Engineer: What surface of the target does this binder cover?

Analyst: A largely hydrophobic patch of helices and loops, bordered by a strand, on the (R)-specific enoyl-CoA hydratase from Alphaproteobacteria. Every structure and outcome here is computed, from comparisons of predicted interfaces, and none is measured.

Engineer: The target sequence is: MSLADVLTRNEFTWTPRQADFDAFARISGDDNPIHVDPAFSARTRFGRTVSHGMLLYARVFGHLEALYPGRKHDLQTLMFPNPSYADEELVLSFAESPDQPGRIMIEIRRSGDGAVTLSGTCDLGEMS

The starting design, a 63-residue minibinder, is: MDLEELRREVEKAEKEGATQAEAQDLVNAGYKIIMEAEEIDPEAAELFRRAIKLFKKHVENKY

In what direction, if any, would A to E at position 45 move binding? The alanine, in the binder's third helix, rests against target I27.

Analyst: Downward, in the prediction. Glutamate keeps that contact and forms a salt bridge with target R26, but the binder's second helix loses some packing against target Y57 and F61. The longer side chain may shift the binder.

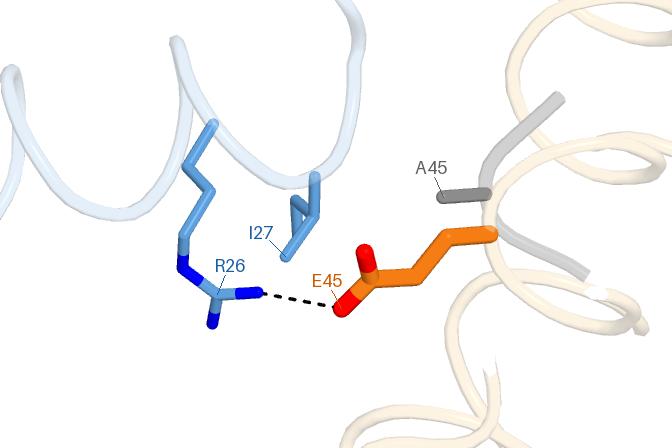
A to E at position 45 beside target R26 and I27, with the old side chain gray, the new one orange and target residues blue. Here and below, any dashes link polar atoms that lie close in one sampled model; the text follows the consensus of the predictions, so the two can differ.

Engineer: Predict the consequence of Q to S at position 24. This second-helix glutamine hydrogen-bonds to target Y57 and the backbone of H73 and L75.

Analyst: Probably weaker engagement. Serine keeps the bond to Y57 but appears too short to reach the strand backbone.

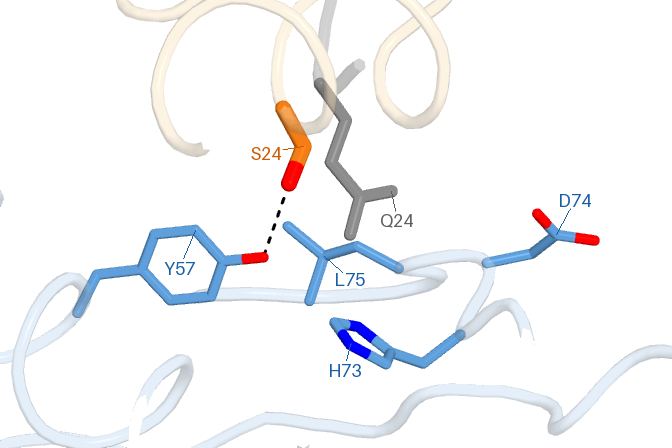
Q to S at position 24, with target Y57, H73, D74 and L75.

Engineer: One turn earlier, binder Q20 also bonds to the backbone of target L75. Does Q to E at position 20 help or hurt?

Analyst: It is predicted to hurt badly, leaving no reliable bound arrangement. Glutamate has a similar shape but is charged and lacks the amide's hydrogen-bond donor, which the backbone may require.

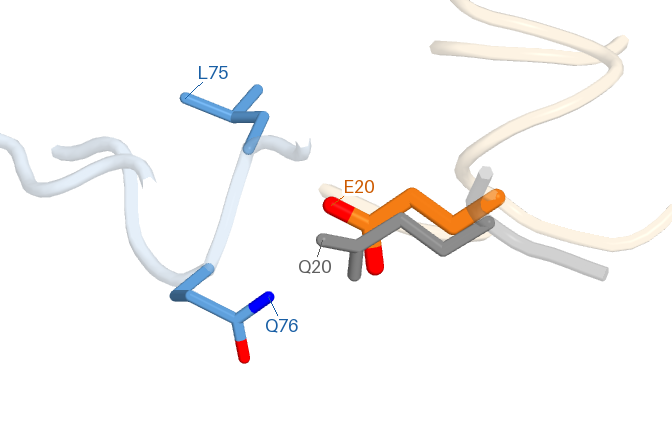
Q to E at position 20, with target L75 and Q76.

Engineer: Binder N28, in the second helix, hydrogen-bonds to target Y57 and touches F61. Which way would N to F at position 28 move binding?

Analyst: Downward, as modelled. The ring meets target Y57, A58 and F61, but the hydrogen bond goes, as does binder Q24's bond to target L75. Extra packing apparently fails to compensate.

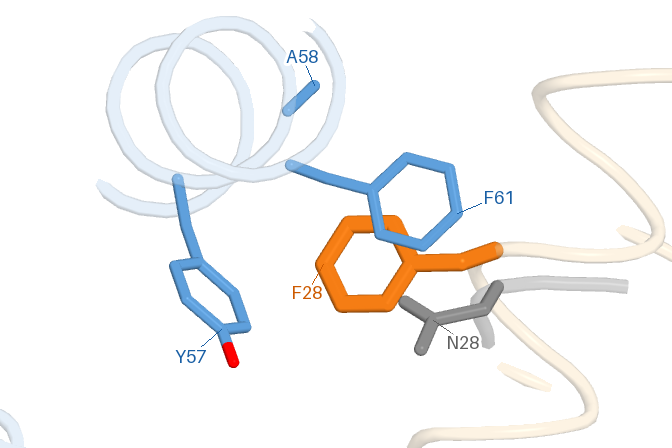
N to F at position 28, with target Y57, A58 and F61.

Engineer: What follows from F to I at position 55? This third-helix ring lies against target M54, L75 and L78.

Analyst: Much weaker predicted engagement, and the variant cannot be placed with confidence. Isoleucine is hydrophobic too, but probably cannot span those residues as the ring does.

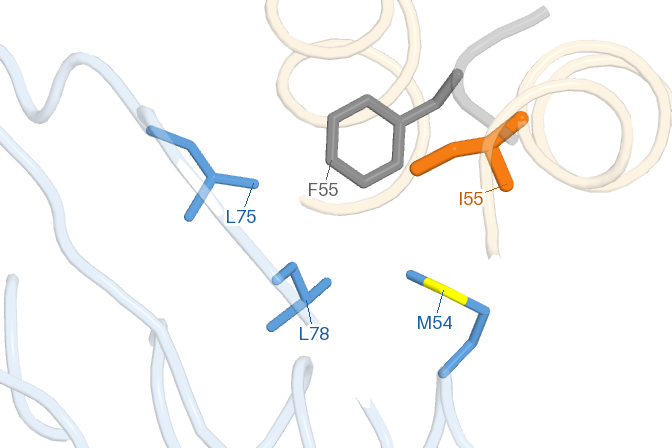
F to I at position 55, with target M54, L75 and L78.

Engineer: Back at the alanine beside target I27, does A to F at position 45 help or hurt?

Analyst: It hurts greatly in the prediction, and no dependable pose emerges. A ring may simply not fit where the helix approaches the target so closely.

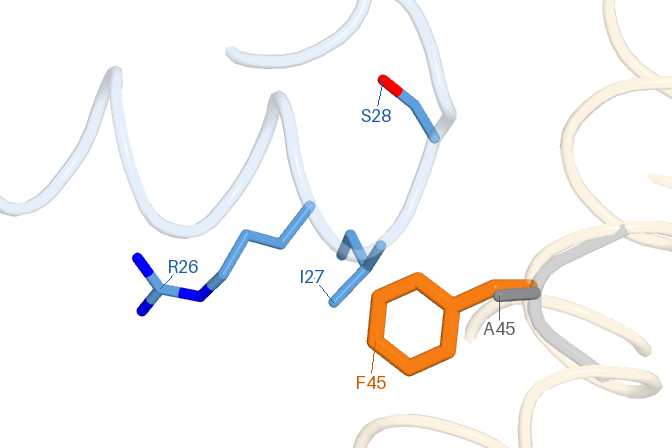
A to F at position 45, with the variant laid onto the earlier pose beside target R26, I27 and S28.

Engineer: Binder V27, in the second helix, leans on target Y57. Where would V to R at position 27 send binding?

Analyst: Sharply downward, by prediction, with no trustworthy placement. A long, charged side chain is likely hard to bury in place of a compact nonpolar one.

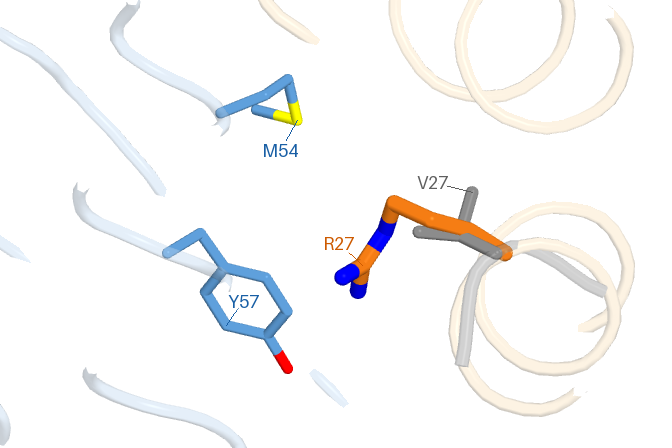
V to R at position 27, with target M54 and Y57.

Engineer: Predict the consequence of A to S at position 21, a second-helix residue with no steady target contact.

Analyst: Stronger engagement is expected. The new hydroxyl hydrogen-bonds to target D74, plausibly extending the polar attachment along the strand for little added bulk. This variant replaces the starting design as the incumbent, the basis for further substitutions.

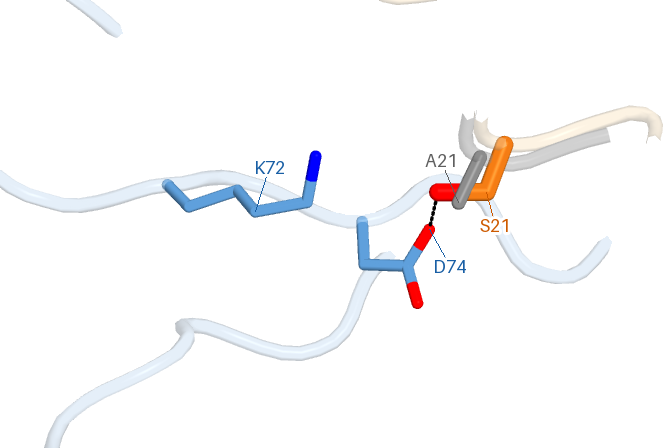
A to S at position 21, with target K72 and D74.

Engineer: In the incumbent, the terminal Y63 touches target F46. Does Y to H at position 63 help or hurt?

Analyst: It hurts modelled binding. Histidine finds no lasting contact, and binder S21 loses its bond to target D74. The smaller, more polar ring may anchor the tail less well.

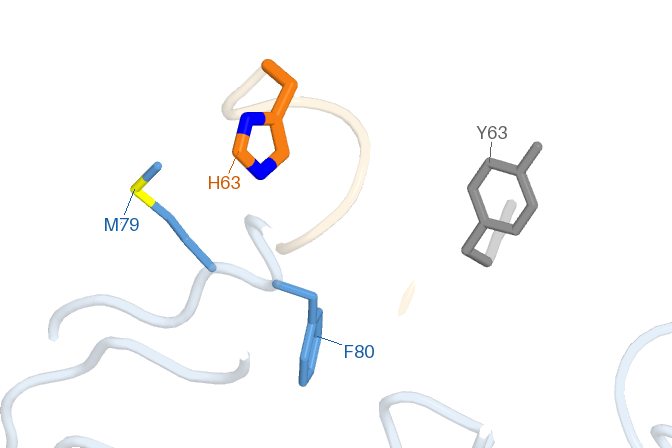
Y to H at position 63, with the old binder laid onto the new pose near target M79 and F80.

Engineer: Binder N61, in that same tail, has no consistent partner on the target. In what direction would N to G at position 61 move binding?

Analyst: Upward, as computed. Glycine only grazes target F80, but binder E60 gains a backbone-to-backbone hydrogen bond with that residue, and binder S21 gains a bond to target K72. Glycine's flexibility may let the tail settle. The substitution is kept.

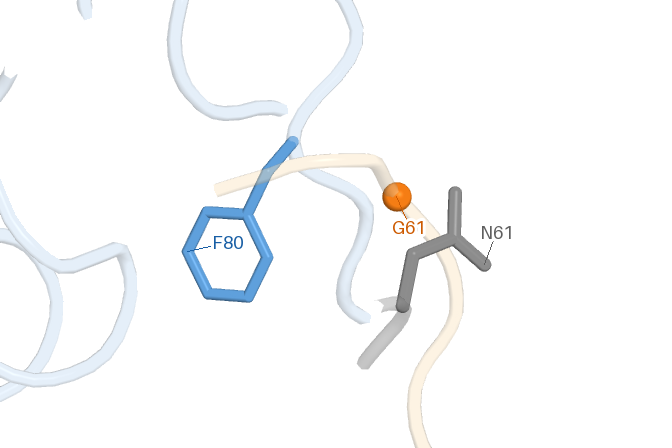
N to G at position 61, with the old binder laid onto the new pose near target F80.

Engineer: Given that backbone bond to target F80, what do you expect from E to D at position 60?

Analyst: Probably no change in predicted engagement. Aspartate makes no steady contact, and binder V59 also loses touch with target F80. The contacts don't explain why this costs so little. The incumbent keeps E60.

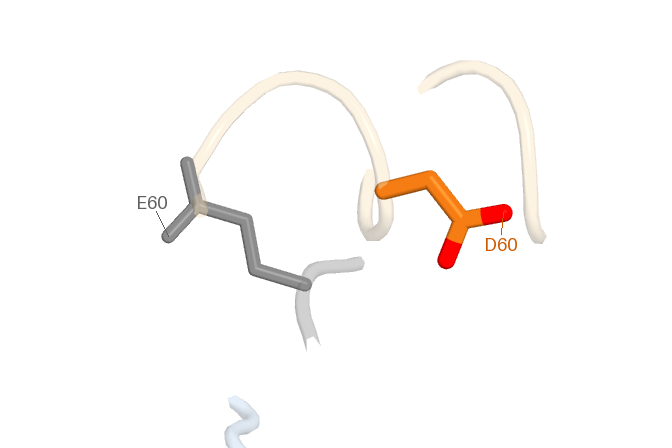
E to D at position 60, with no target residue close enough to draw.

Engineer: Does K to V at position 62 help or hurt? This tail lysine has no stable contact with the target.

Analyst: It is predicted to help. Valine nestles against target G53, M54 and F80, while binder Y63 gains contact with target V50 and a hydrogen bond to the N82 backbone. Binder V59, E60 and Y63 give up their contacts with target F80, suggesting that the tail rearranges around a hydrophobic anchor. This variant becomes the incumbent.

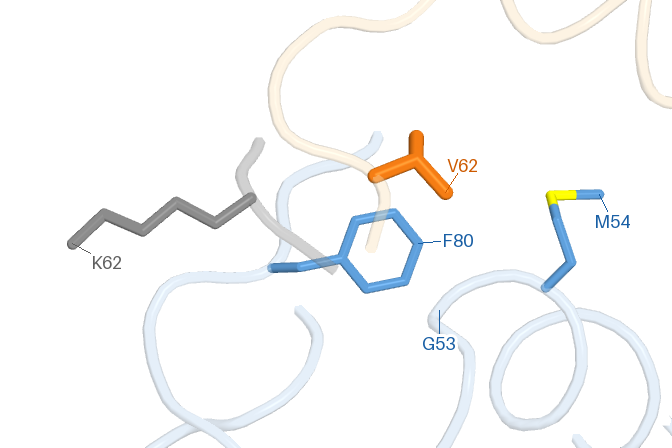
K to V at position 62, with the old binder laid onto the new pose near target G53, M54 and F80.

Engineer: How would A to G at position 45 move binding? It removes the methyl group facing target I27.

Analyst: Downward, in the model. Glycine hardly reaches I27, and binder Y63 loses its bond to target N82. With glutamate and phenylalanine also faring worse, alanine seems the best size here, and it favors a helix more than glycine does.

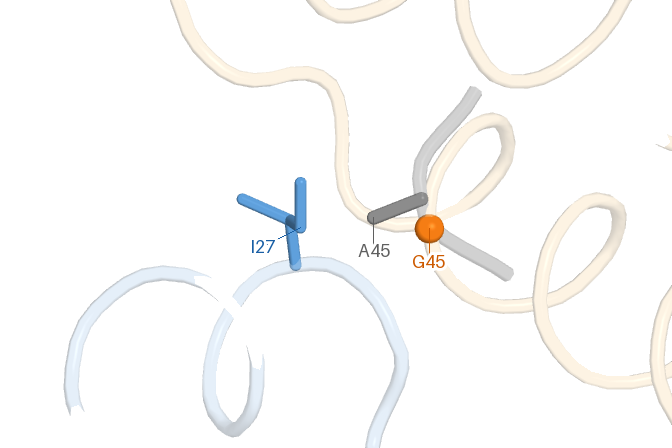
A to G at position 45, with target I27.

Engineer: Predict the consequence of N to M at position 28, where asparagine bonds to target Y57 and touches F61.

Analyst: Far weaker engagement is expected. Methionine touches both rings but makes no hydrogen bond, and binder V27, Y31 and A45 each lose packing. That bond may help position the helix.

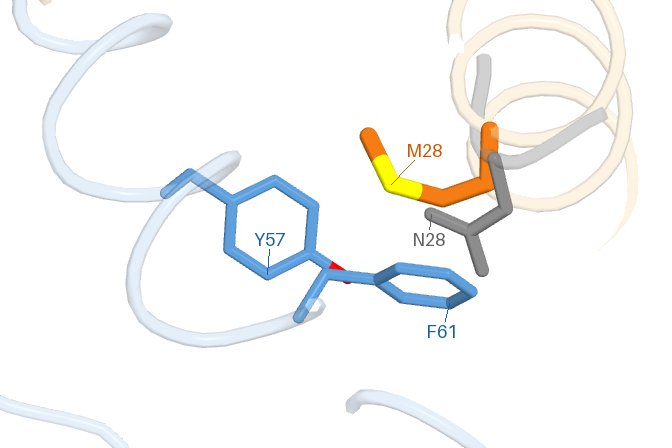
N to M at position 28, with target Y57 and F61.

Engineer: Starting from those same asparagine contacts, does N to I at position 28 help or hurt?

Analyst: It hurts predicted binding severely. Isoleucine retains only target F61, and binder S21 loses its bonds to target K72 and D74. All the nonpolar replacements sacrifice the bond to target Y57, a likely common cause.

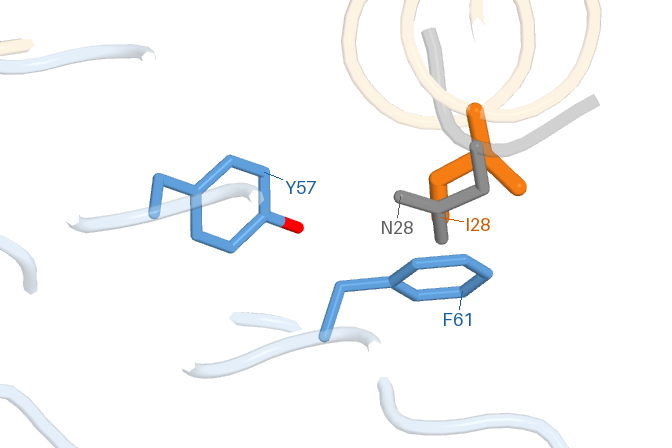
N to I at position 28, with target Y57 and F61.

Engineer: Binder V62 sits against target G53, M54 and F80. Which way would V to W at position 62 move binding?

Analyst: Steeply downward, as modelled. Tryptophan touches the same residues, but binder Y63 loses target V50 and N82, and binder A45 loses target I27. The bulk probably displaces the neighboring tyrosine.

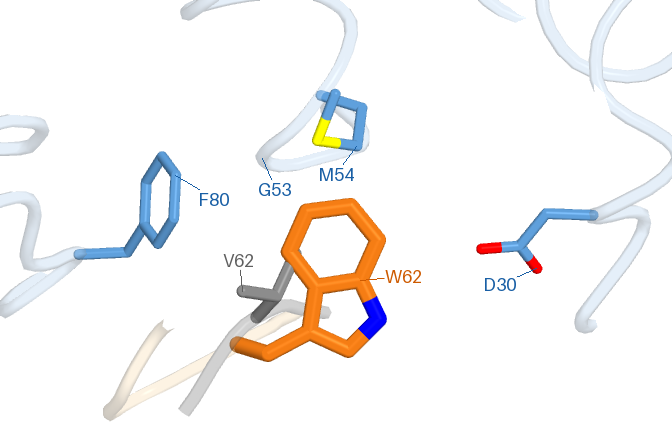
V to W at position 62, with target D30, G53, M54 and F80.

Engineer: What is the consequence of R to H at position 49? This third-helix arginine touches target S28.

Analyst: Predicted engagement stays about the same. Histidine touches target S28 and G29, so arginine's length and charge seem dispensable. The incumbent stands.

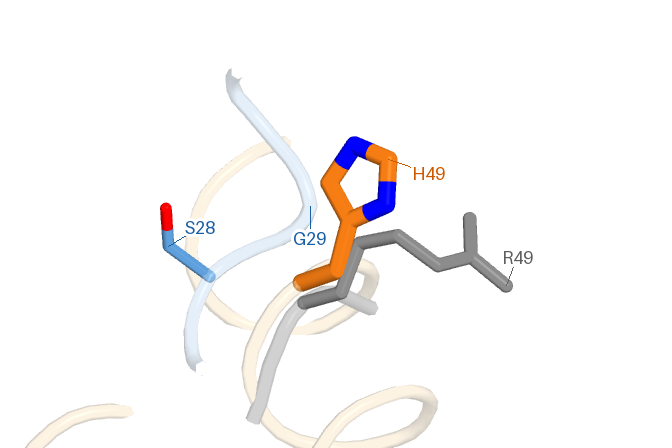
R to H at position 49, with target S28 and G29.

Engineer: Next door, binder F48 contacts target F24, I27 and S28. Does F to L at position 48 help or hurt?

Analyst: It hurts, by prediction. Leucine merely brushes I27, and binder Y31 shifts from target I27 toward F24, M54 and Y57, perhaps an incomplete compensation for the missing ring.

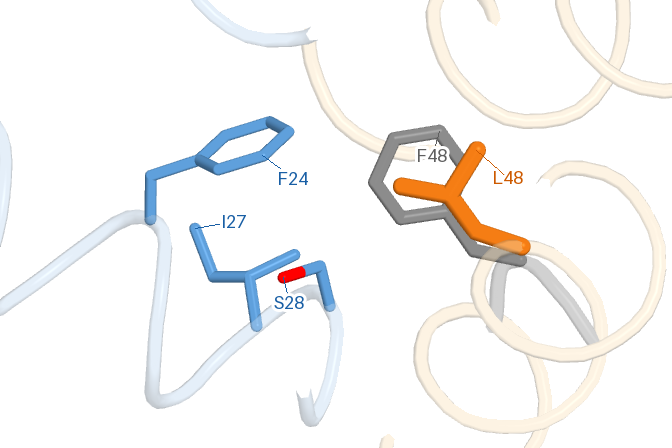
F to L at position 48, with target F24, I27 and S28.

Engineer: With the phenylalanine on that same patch, where would F to T at position 48 take binding?

Analyst: Far downward, as computed. Threonine scarcely meets target I27, binder Y31 shifts again, and binder Q20 and S21 lose their hydrogen bonds to the target. Smaller and more polar than leucine, threonine presumably fills the space even less well.

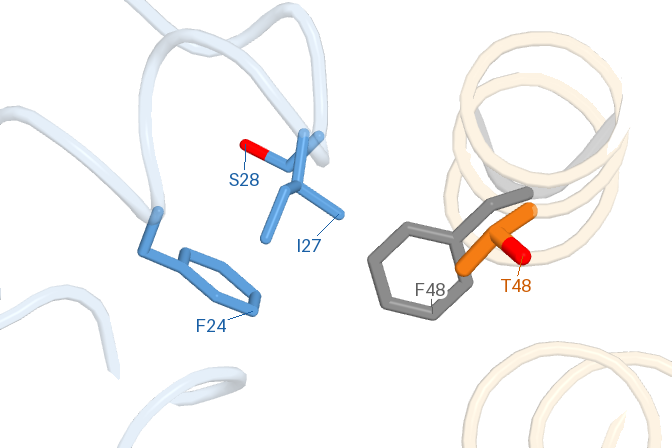
F to T at position 48, with target F24, I27 and S28.

Engineer: Which design comes out best overall?

Analyst: The one combining A to S at position 21, N to G at position 61 and K to V at position 62. It is predicted to bind far better than the start, with a confidently modelled interface.

Its sequence is: MDLEELRREVEKAEKEGATQSEAQDLVNAGYKIIMEAEEIDPEAAELFRRAIKLFKKHVEGVY

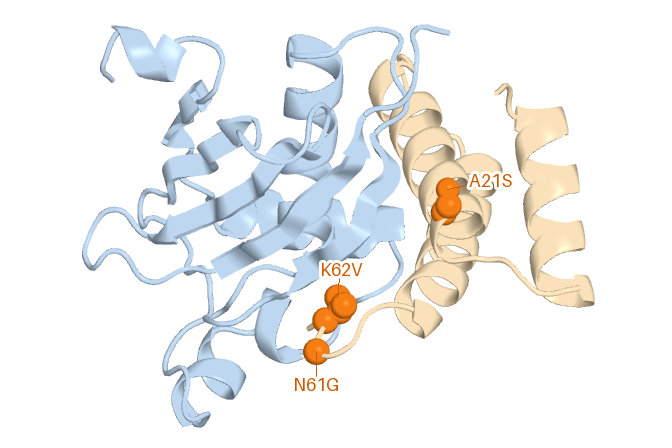
The whole final complex, with the target pale blue, the binder pale orange and side chains that differ from the start as orange spheres.

Engineer: So what does this target want from a binder?

Analyst: The predictions favor neutral hydrogen-bonding groups along the binder's second helix: glutamines at 20 and 24 for the target's strand backbone, serine at 21 for target K72 and D74, and asparagine at 28 for target Y57. Beside them, valine suits position 27. In the third helix they favor alanine at 45 and aromatic rings at 48 and 55, which cover the hydrophobic surface around target I27 and M54. In the tail they favor a flexible glycine at 61, a compact hydrophobic residue at 62 and tyrosine at 63.

Binder positions 49 and 60 tolerate the substitutions tried. The predictions argue against charge at 20 or 27, shrinking 24, 48, 55 or 63, moving away from alanine's size at 45, adding a bulky ring at 62, and trading the hydrogen bond at 28 for nonpolar contact.